The nanobody covered a patch of an Fe2OG dioxygenase domain-containing protein from Flavobacteriaceae where a helix lay beside short strands and loops. Exposed isoleucines gave this surface some hydrophobic character, and around them lay charged side chains and backbone groups available for hydrogen bonding. All structures and binding outcomes described here came from computation, and none was measured.

Target sequence: MEKVFQDITDFERKKQDFKKIGYIKFTSFFMKETFSSLLKESNTLLESHAKRKDFQMEETNNSPRKISTVSGHVIQEESKFITELYNNESLIEFLEELSGVKLYITPDISDRHAIHKLHKKNDVHGGHIDTYPFVLITCLEAPTEDGGGELEFVPYSTNLDDLGTKKSIIDAIKTGDSYFMHAGMSVHRVLPLRENTNRTVLVFTYADEISKDIKLSYSTDQLYN

Starting nanobody sequence: QVQLQESGGGLVQTGGSLRLSCKASGRTDGIDVMAWSRQAPGKQREFVASILLNFDITYYSGSVKGRFTVSRDNAKETVYLQMNDLKPEDSAVYYCAATKNIYALREIDEYDYWGRGTQVTVSS

Backbone model:
């Protein structure tokens, strides 16, 4: 497999930074050709297969979802490129070294590789923790400056009430950037869009030794079906 | 043991600009957050701005947002506060602070280390 992501400088410091807050962002993570293919494939999938989901998730204290998704099942059927990238050995080994944890593909296919899109004012992905602990998020299209859609998370807290407090970290992403997060141990949300603008991300989700046998994410039915 | 040394304070006219610096020295290897606070005579100390080092994530109080910018150098030994469009109510002693506590990004009283302060005076 050809090289798909950039060489990462100062890796030992970045590994320590990830351990400290369960989050790290990489500027322009994927190689230019890889990112261009991801963007093209993802736009085609969104045009053909996106489903709009407006609901409150009971499992997360009724936090709101106003979001469009393309499920991992659709991606597995329709995009060999994205599916192969999710399974890329060098990518997974890099993420294992970064986290210090053996990673596994998720048994829940819908949650493996998904596309999430916000596009209207007040679109939101409300507060939650993930079933599977690790996520690599790639920003395919960032919202306009001041347009909302920032990631908010609380390092290593599973208490939903910590969101919106001074304990949280809020970080915006730019088109082409990726972040890796311990999403199973850190409550997080995507803040509401403040205007009509696009926030489109590709979500790669990985299990660990404890979670590798969990068959279904709690969110799959409502978020993807 | 971390020592913080502020510099760059002074007298400036309304609408003017100043750039404060805070140099950290000593055992800085665990400091995750650096911040600026200020205190005017007879008033309580208030949060101004902070930065989560290594991630360059910044926060600002409402009174300074859009006018002040916090940044750091590449060695992460010095944090700056660029203050633009200064107003008389910005007059205060400005303190640099530092902590290992990542949860203190917007807290005024959660910092382990404090500088001696530098005076900023904004004249009419």
């Amino acid at each position: 497999m050809e090289k798909v992501f950039q060489d990462i400088t100062d890796f030992e410091r970045k590994k320590q930074d990830f351990k400290k807050i369960g989050y790290i962002k990489f500027t322009s993570f994927f190689m230019k050709e890889t990112f261009s293919s991801l963007l093209k494939e993802s736009n085609t999938l969104l045009e053909s297969h996106a489903k709009r989901k407006d609901f409150q998730m009971e499992e997360t204290n009724n936090s709101p979802r106003k979001i469009s998704t393309v499920s991992g099942h659709v991606i597995q059927e329709e995009s060999k490129f994205i599916t192969e990238l999710y399974n890329n050995e060098s990518l997974i080994e890099f993420l294992e070294e970064l986290s210090g944890v053996k990673l596994y593909i998720t048994p829940d296919i819908s949650d493996r590789h998904a596309i999430h899109k916000l596009h209207k004012k007040n679109d939101v992905h409300g507060g939650h923790i993930d079933t599977y602990p690790f996520v690599l998020i790639t920003c395919l299209e960032a919202p306009t400056e001041d347009g909302g859609g920032e990631l908010e998370f609380v390092p290593y807290s599973t208490n939903l009430d910590d969101l919106g407090t001074k304990k949280s970290i809020i970080d915006a992403i730019k088109t082409g950037d990726s972040y890796f997060m311990h999403a199973g141990m850190s409550v997080h949300r995507v803040l509401p869009l403040r205007e009509n603008t696009n926030r489109t991300v590709l979500v790669f989700t990985y299990a660990d030794e404890i979670s590798k046998d969990i068959k279904l994410s709690y969110s799959t039915d409502q978020l993807y079906n | 043991q971390v020592q913080l040394q502020e510099s760059g304070g002074g007298l400036v006219q309304t609408g003017g600009s100043l750039r404060l610096s805070c140099k950290a020295s000593g055992r800085t290897d665990g400091i995750d957050v650096m911040a600026w606070s200020r205190q005017a005579p007879g008033k309580q100390r208030e949060f101004v701005a902070s930065i989560l080092l290594n991630f360059d994530i910044t926060y600002y109080s409402g009174s300074v947002k859009g006018r002040f910018t916090v940044s750091r150098d590449n060695a992460k030994e010095t944090v700056y506060l660029q203050m633009n469009d200064l107003k008389p109510e910005d007059s205060a002693v400005y303190y640099c602070a530092a902590t290992k506590n990542i949860y203190a990004l917007r807290e005024i009283d959660e910092y382990d280390y404090w500088g001696r302060g530098t005076q900023v005076t904004v004249s009419s």

Residues are numbered sequentially along each chain, with no antibody numbering scheme. In the starting model, the binder's CDR1 and CDR2 met the target helix: D32 formed a salt bridge with target K20, N54 hydrogen-bonded to target D17, and F55 lay against target D17 and I21. Further along CDR2, I57 and Y59 engaged the target strand running from I169 to D171. CDR3 reached target I21, P155 and the stretch from T165 to I169. Each mutant was made from the best design so far and compared with it.

The first mutant combined Y103→F and R106→E in CDR3, and its predicted affinity decreased. F103 still rested on target K167 and lay against P155, but it lacked the hydroxyl with which tyrosine had bonded to the P155 backbone. R106 had hydrogen-bonded to target T165 and S168, whereas the shorter, acidic E106 found no lasting partner. Binder I102 and L105 also lost their packing on target P155 and I169, respectively. CDR3 appeared to have loosened, although the effects of the two mutations could not be separated.

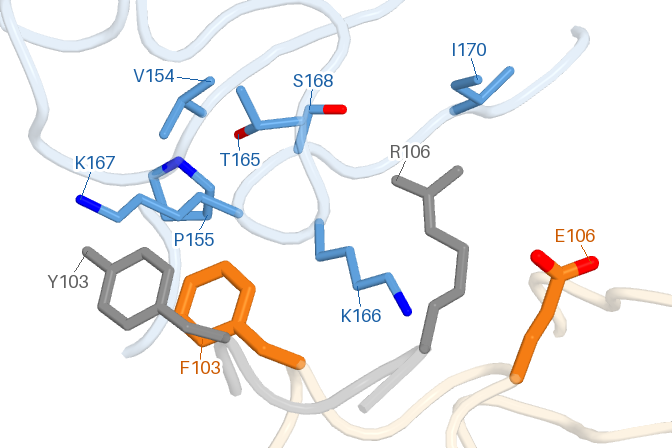
Y103→F and R106→E near target P155, T165, K167 and S168, with old side chains in gray, new ones in orange and target residues in blue. Throughout, dashed lines are the polar contacts of just the one model drawn; only those that persist from model to model count as bonds in the text.

With I57→K in CDR2, the modelled interface deteriorated sharply. The isoleucine had been packed against target I169 and D171. A lysine might seem a natural partner for that aspartate, but the mutant could not be placed on the target with any confidence. Plausibly, the site needed compact hydrocarbon against I169 and could not accommodate a long, charged side chain.

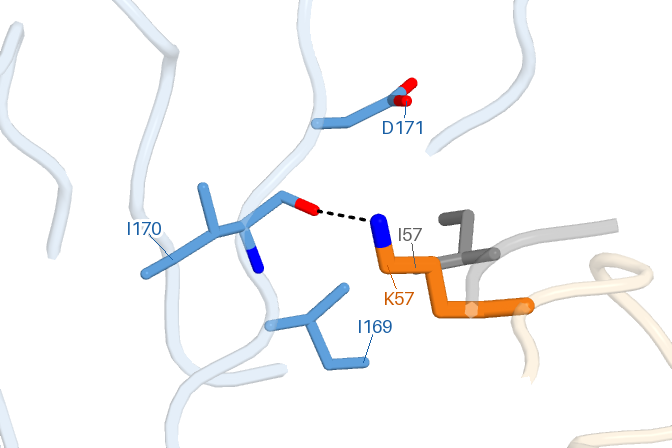
I57→K beside target I169, I170 and D171.

The CDR2 mutation F55→Y was expected to enhance affinity. The aromatic ring stayed against target D17 and I21, and the added hydroxyl allowed a hydrogen bond to the D17 backbone. That bond seemed to outweigh several losses elsewhere: the packing of binder D32 on target K20, the packing of I102 on target P155, and the hydrogen bond from Y103 to P155. Y55 was carried forward.

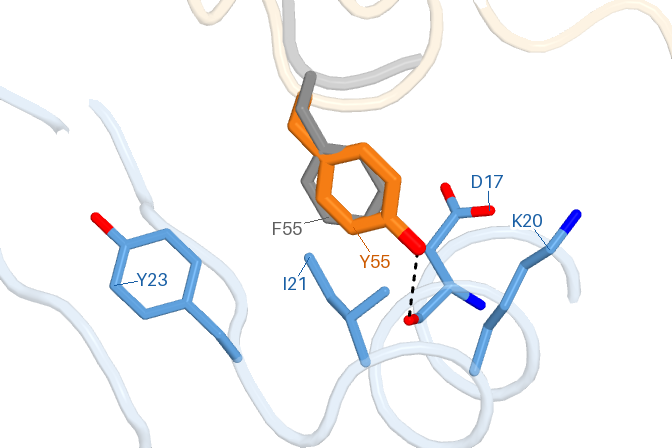
F55→Y with target D17, K20, I21 and Y23.

R106→V left predicted affinity essentially unchanged. In the best design so far, this CDR3 arginine hydrogen-bonded to the backbone of target S168, and valine made no persistent contact in its place. The bond therefore appeared to be worth little in this background, perhaps because fixing a flexible arginine in position has a cost of its own. R106 was retained.

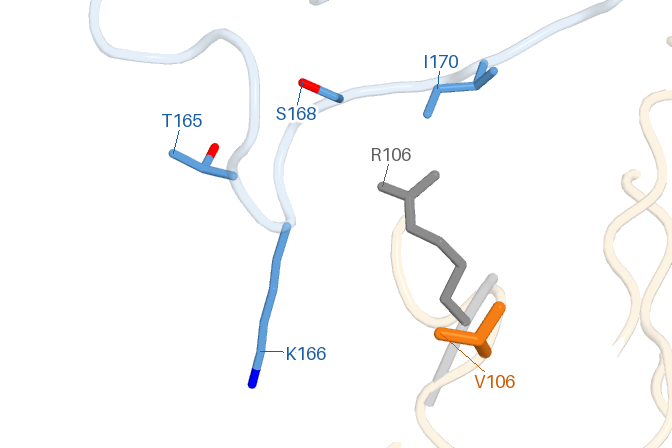
R106→V near target T165, K166, S168 and I170.

The Y55→L mutant was predicted to bind more weakly. Leucine packed against target I21, Y23 and I24, but gave up both the packing on D17 and the hydrogen bond to its backbone. The contacts of binder D32, I102 and Y103 that had disappeared with F55→Y all returned, yet they did not compensate. Taken together, phenylalanine, tyrosine and leucine suggested that this position was best served by a ring that could lie along the helix and also bond to it. Tyrosine stayed.

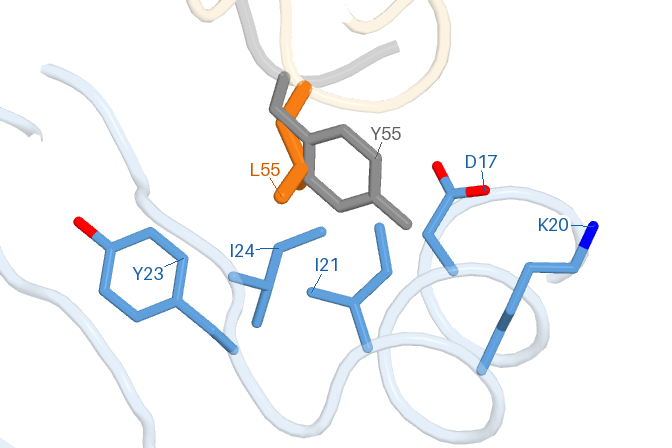
Y55→L among target D17, K20, I21, Y23 and I24.

When L105→Q was introduced into CDR3, predicted affinity increased greatly. The leucine had only grazed target I169. Glutamine packed against both I169 and I170 and hydrogen-bonded to the I170 backbone. New contacts also appeared elsewhere, as binder L52 settled on target I169, I102 on target I21, and the framework residue K65 formed a salt bridge with target E150.

Two isoleucines might suggest a hydrophobic partner, but an exposed strand also presents polar backbone groups. Glutamine can serve both, with methylene groups for packing and an amide for hydrogen bonding, and this probably helped to seat the whole nanobody. The mutant became the best design so far.

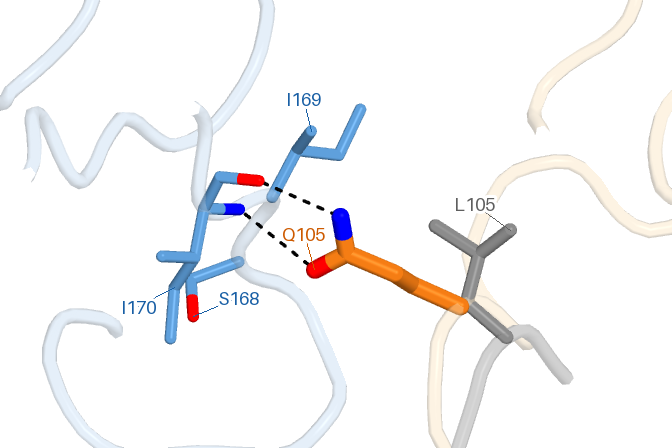
L105→Q beside target S168, I169 and I170.

Shortening a CDR3 side chain with I102→V had no appreciable effect on predicted binding. Isoleucine had rested on target I21, and valine touched both I21 and K20, while binder N54 lost its hydrogen bond to target D17. Either branched hydrophobic residue seemed adequate against this part of the helix, and I102 was kept.

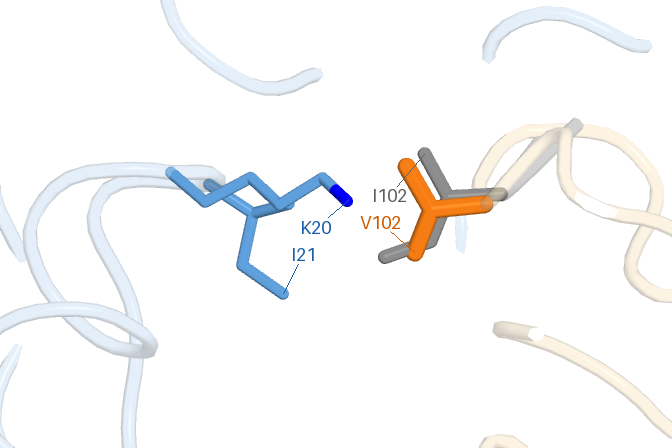
I102→V next to target K20 and I21.

Pairing I102→V with E107→D, also in CDR3, was likewise computed to be neutral. V102 again met target K20 and I21, and D107 lay against target K166 as the glutamate had done. Since valine alone had made little difference, the shorter acid appeared to be tolerated without adding anything. Neither mutation was adopted from this mutant.

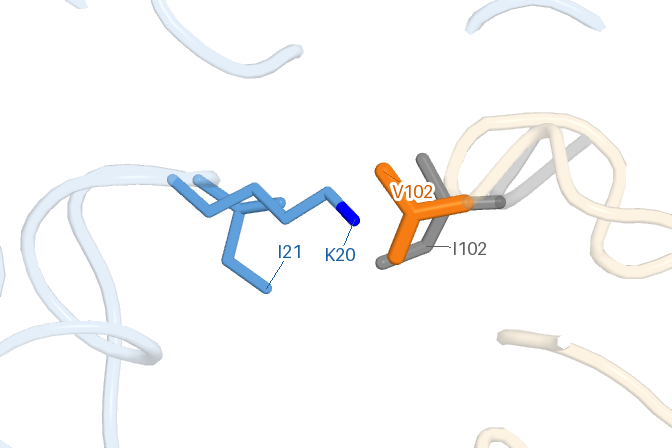
I102→V, from the mutant that also carried E107→D, with target K20 and I21.

The combination of T99→V and E107→D in CDR3 was computed to be favorable. Neither threonine nor valine at position 99 made steady contact with the target, and D107 simply preserved the packing on target K166. Binder Y103 regained its hydrogen bond to the backbone of target P155, while N54 lost its bond to target D17. These contacts did not clearly explain the gain. Replacing the threonine hydroxyl with a methyl group may have influenced the shape of the loop, but T99→V was never tested alone, so the credit belonged to the pair. Both mutations were carried forward.

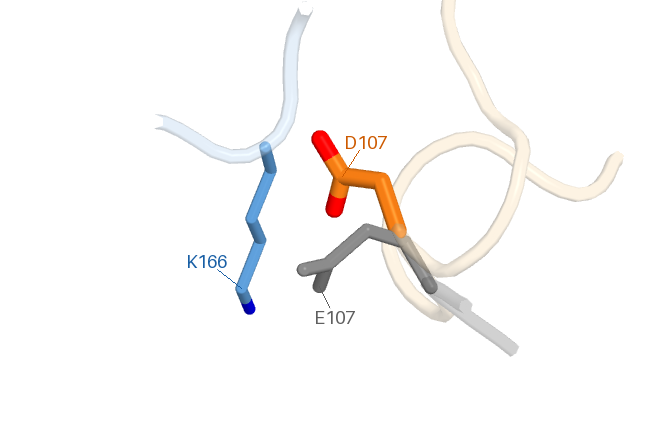
E107→D, from the mutant that also carried T99→V, beside target K166.

N54→L in CDR2 was expected to reduce affinity severely. Leucine packed against target D17 just as asparagine had, so the contacts alone gave no reason for the drop. One possibility was that a nonpolar group screened the aspartate from water while offering it no polar partner. N54 remained.

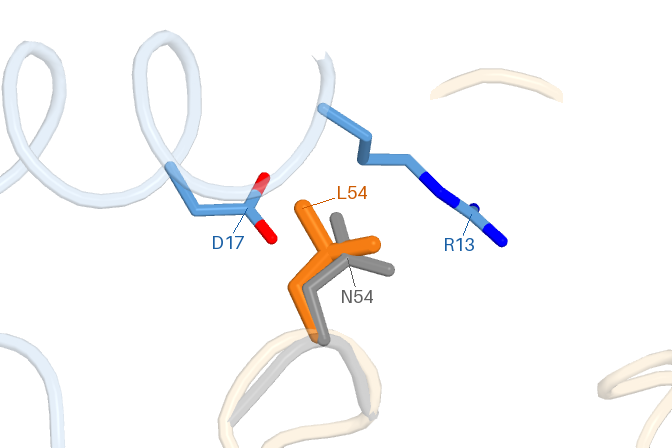
N54→L near target R13 and D17.

With N54→D, predicted affinity held about level. The aspartate formed a salt bridge with target R13, but also brought its negative charge close to target D17, and the attraction and repulsion may have cancelled. Aspartate resembles asparagine in size and is also polar, which could explain why it was tolerated where leucine was not. The mutation was not kept.

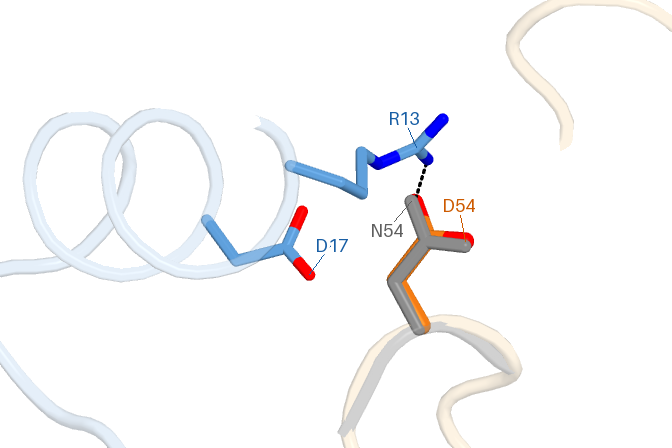
N54→D with target R13 and D17.

A mutant carrying both L52→F and N54→D in CDR2 was predicted to bind about as tightly as the best design so far. F52 took over the leucine's contact with target I169, and D54 again faced both R13 and D17 of the target. Binder I102 gained packing on target K20 and P155, and Y103 on target V154. The larger ring evidently fitted, but the extra contacts brought no net benefit, and both mutations were set aside.

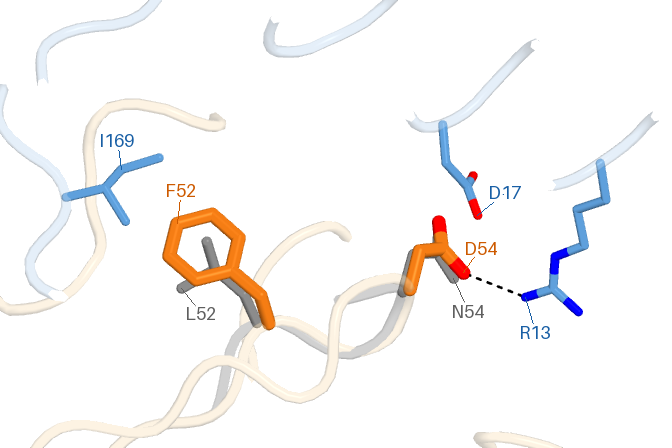
L52→F and N54→D with target R13, D17 and I169.

The modelled interface neither improved nor deteriorated with T58→P in CDR2. Threonine and proline each made only glancing contact with target I170, although the neighboring binder residue I57 lost its packing on target I169. Position 58 appeared peripheral enough to accept even the backbone constraint of proline. T58 was left in place.

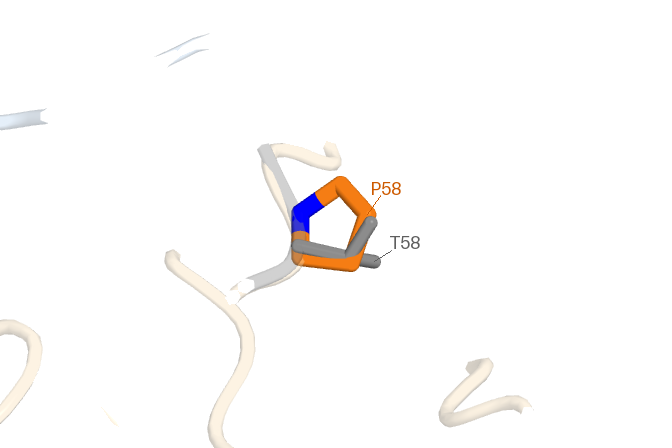
T58→P, with no target residue close enough to be drawn.

At the next CDR2 position, Y59→S caused a large decrease in predicted affinity. The tyrosine had lain against target I170, which the small serine no longer reached. The losses spread across the interface: binder L52 came away from target I169, and Y103 and R106 lost their hydrogen bonds to the backbones of target P155 and T165, respectively. The large aromatic side chain thus seemed to support the placement of both CDR2 and CDR3, and it was retained.

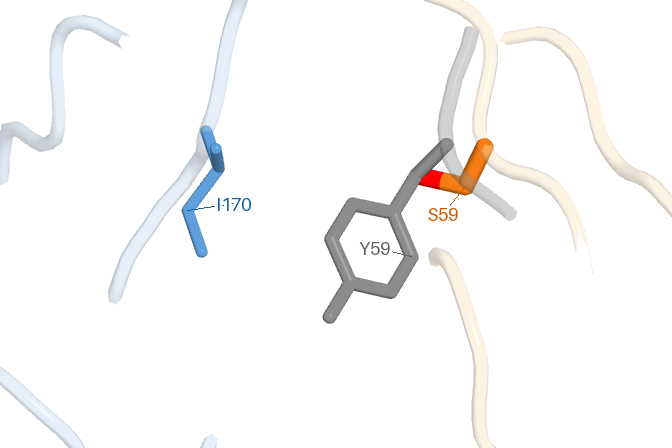
Y59→S beside target I170.

N54→R together with Y59→V was computed to be strongly unfavorable. R54 packed against target D17 and formed a salt bridge with it, but also approached the positive charge of target R13. V59 scarcely brushed target I170. The backbone of binder D56 gained a hydrogen bond to target K25, and K76 no longer lay near target R13, but I102 lost target I21 and Y103 lost its bond to target P155. Either mutation could have been responsible, since earlier mutants had fared badly with a larger residue at 54 and with a smaller one at 59. Neither was carried forward.

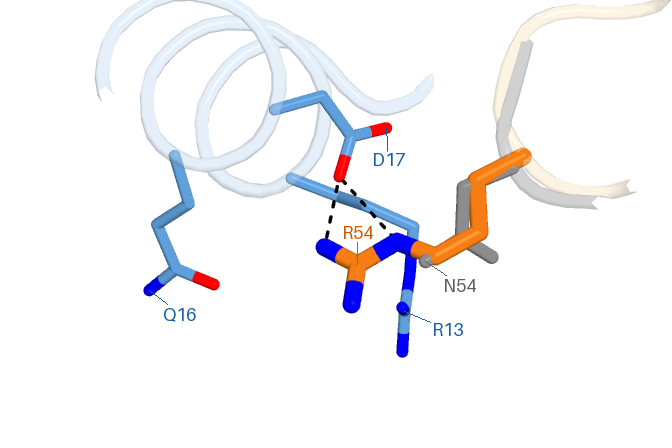
N54→R, from the mutant that also carried Y59→V, near target R13, Q16 and D17.

The best design overall carried F55→Y, T99→V, L105→Q and E107→D. It was predicted to bind far more tightly than the starting nanobody, and its interface was modelled with confidence.

Final nanobody sequence: QVQLQESGGGLVQTGGSLRLSCKASGRTDGIDVMAWSRQAPGKQREFVASILLNYDITYYSGSVKGRFTVSRDNAKETVYLQMNDLKPEDSAVYYCAAVKNIYAQRDIDEYDYWGRGTQVTVSS

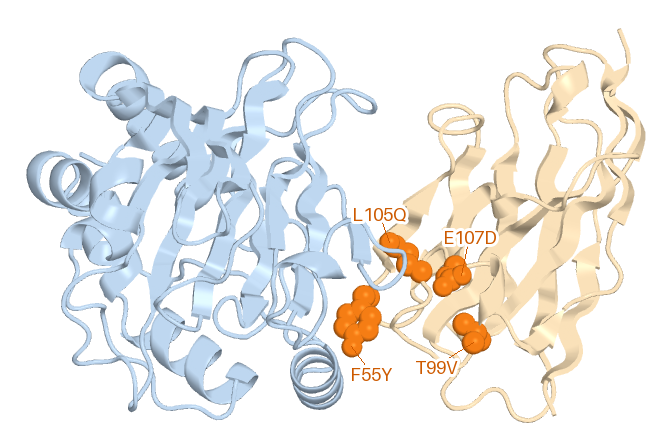
The whole final complex, with the target in pale blue, the binder in pale orange and the side chains that differ from the start as orange spheres.

The predictions favored a binder that combined packing with hydrogen bonds to the target's backbone. On the helix, this meant tyrosine at binder position 55, against target D17 and I21. On the strand, it meant glutamine at 105, against target I169 and I170, supported by a compact hydrophobic residue at 57 and a large aromatic one at 59. Position 54, facing the opposite charges of target R13 and D17, suited a small polar side chain. V99 and D107 were favored as a pair, while positions 52, 58, 102 and 106 allowed some variation.

The changes to avoid were lysine at 57, leucine at 54 or 55, a small side chain at 59, and the combination of F103 with E106. Introducing a salt bridge at 54 gave no predicted advantage in any mutant that had one, probably because either charge also met a like charge on the helix.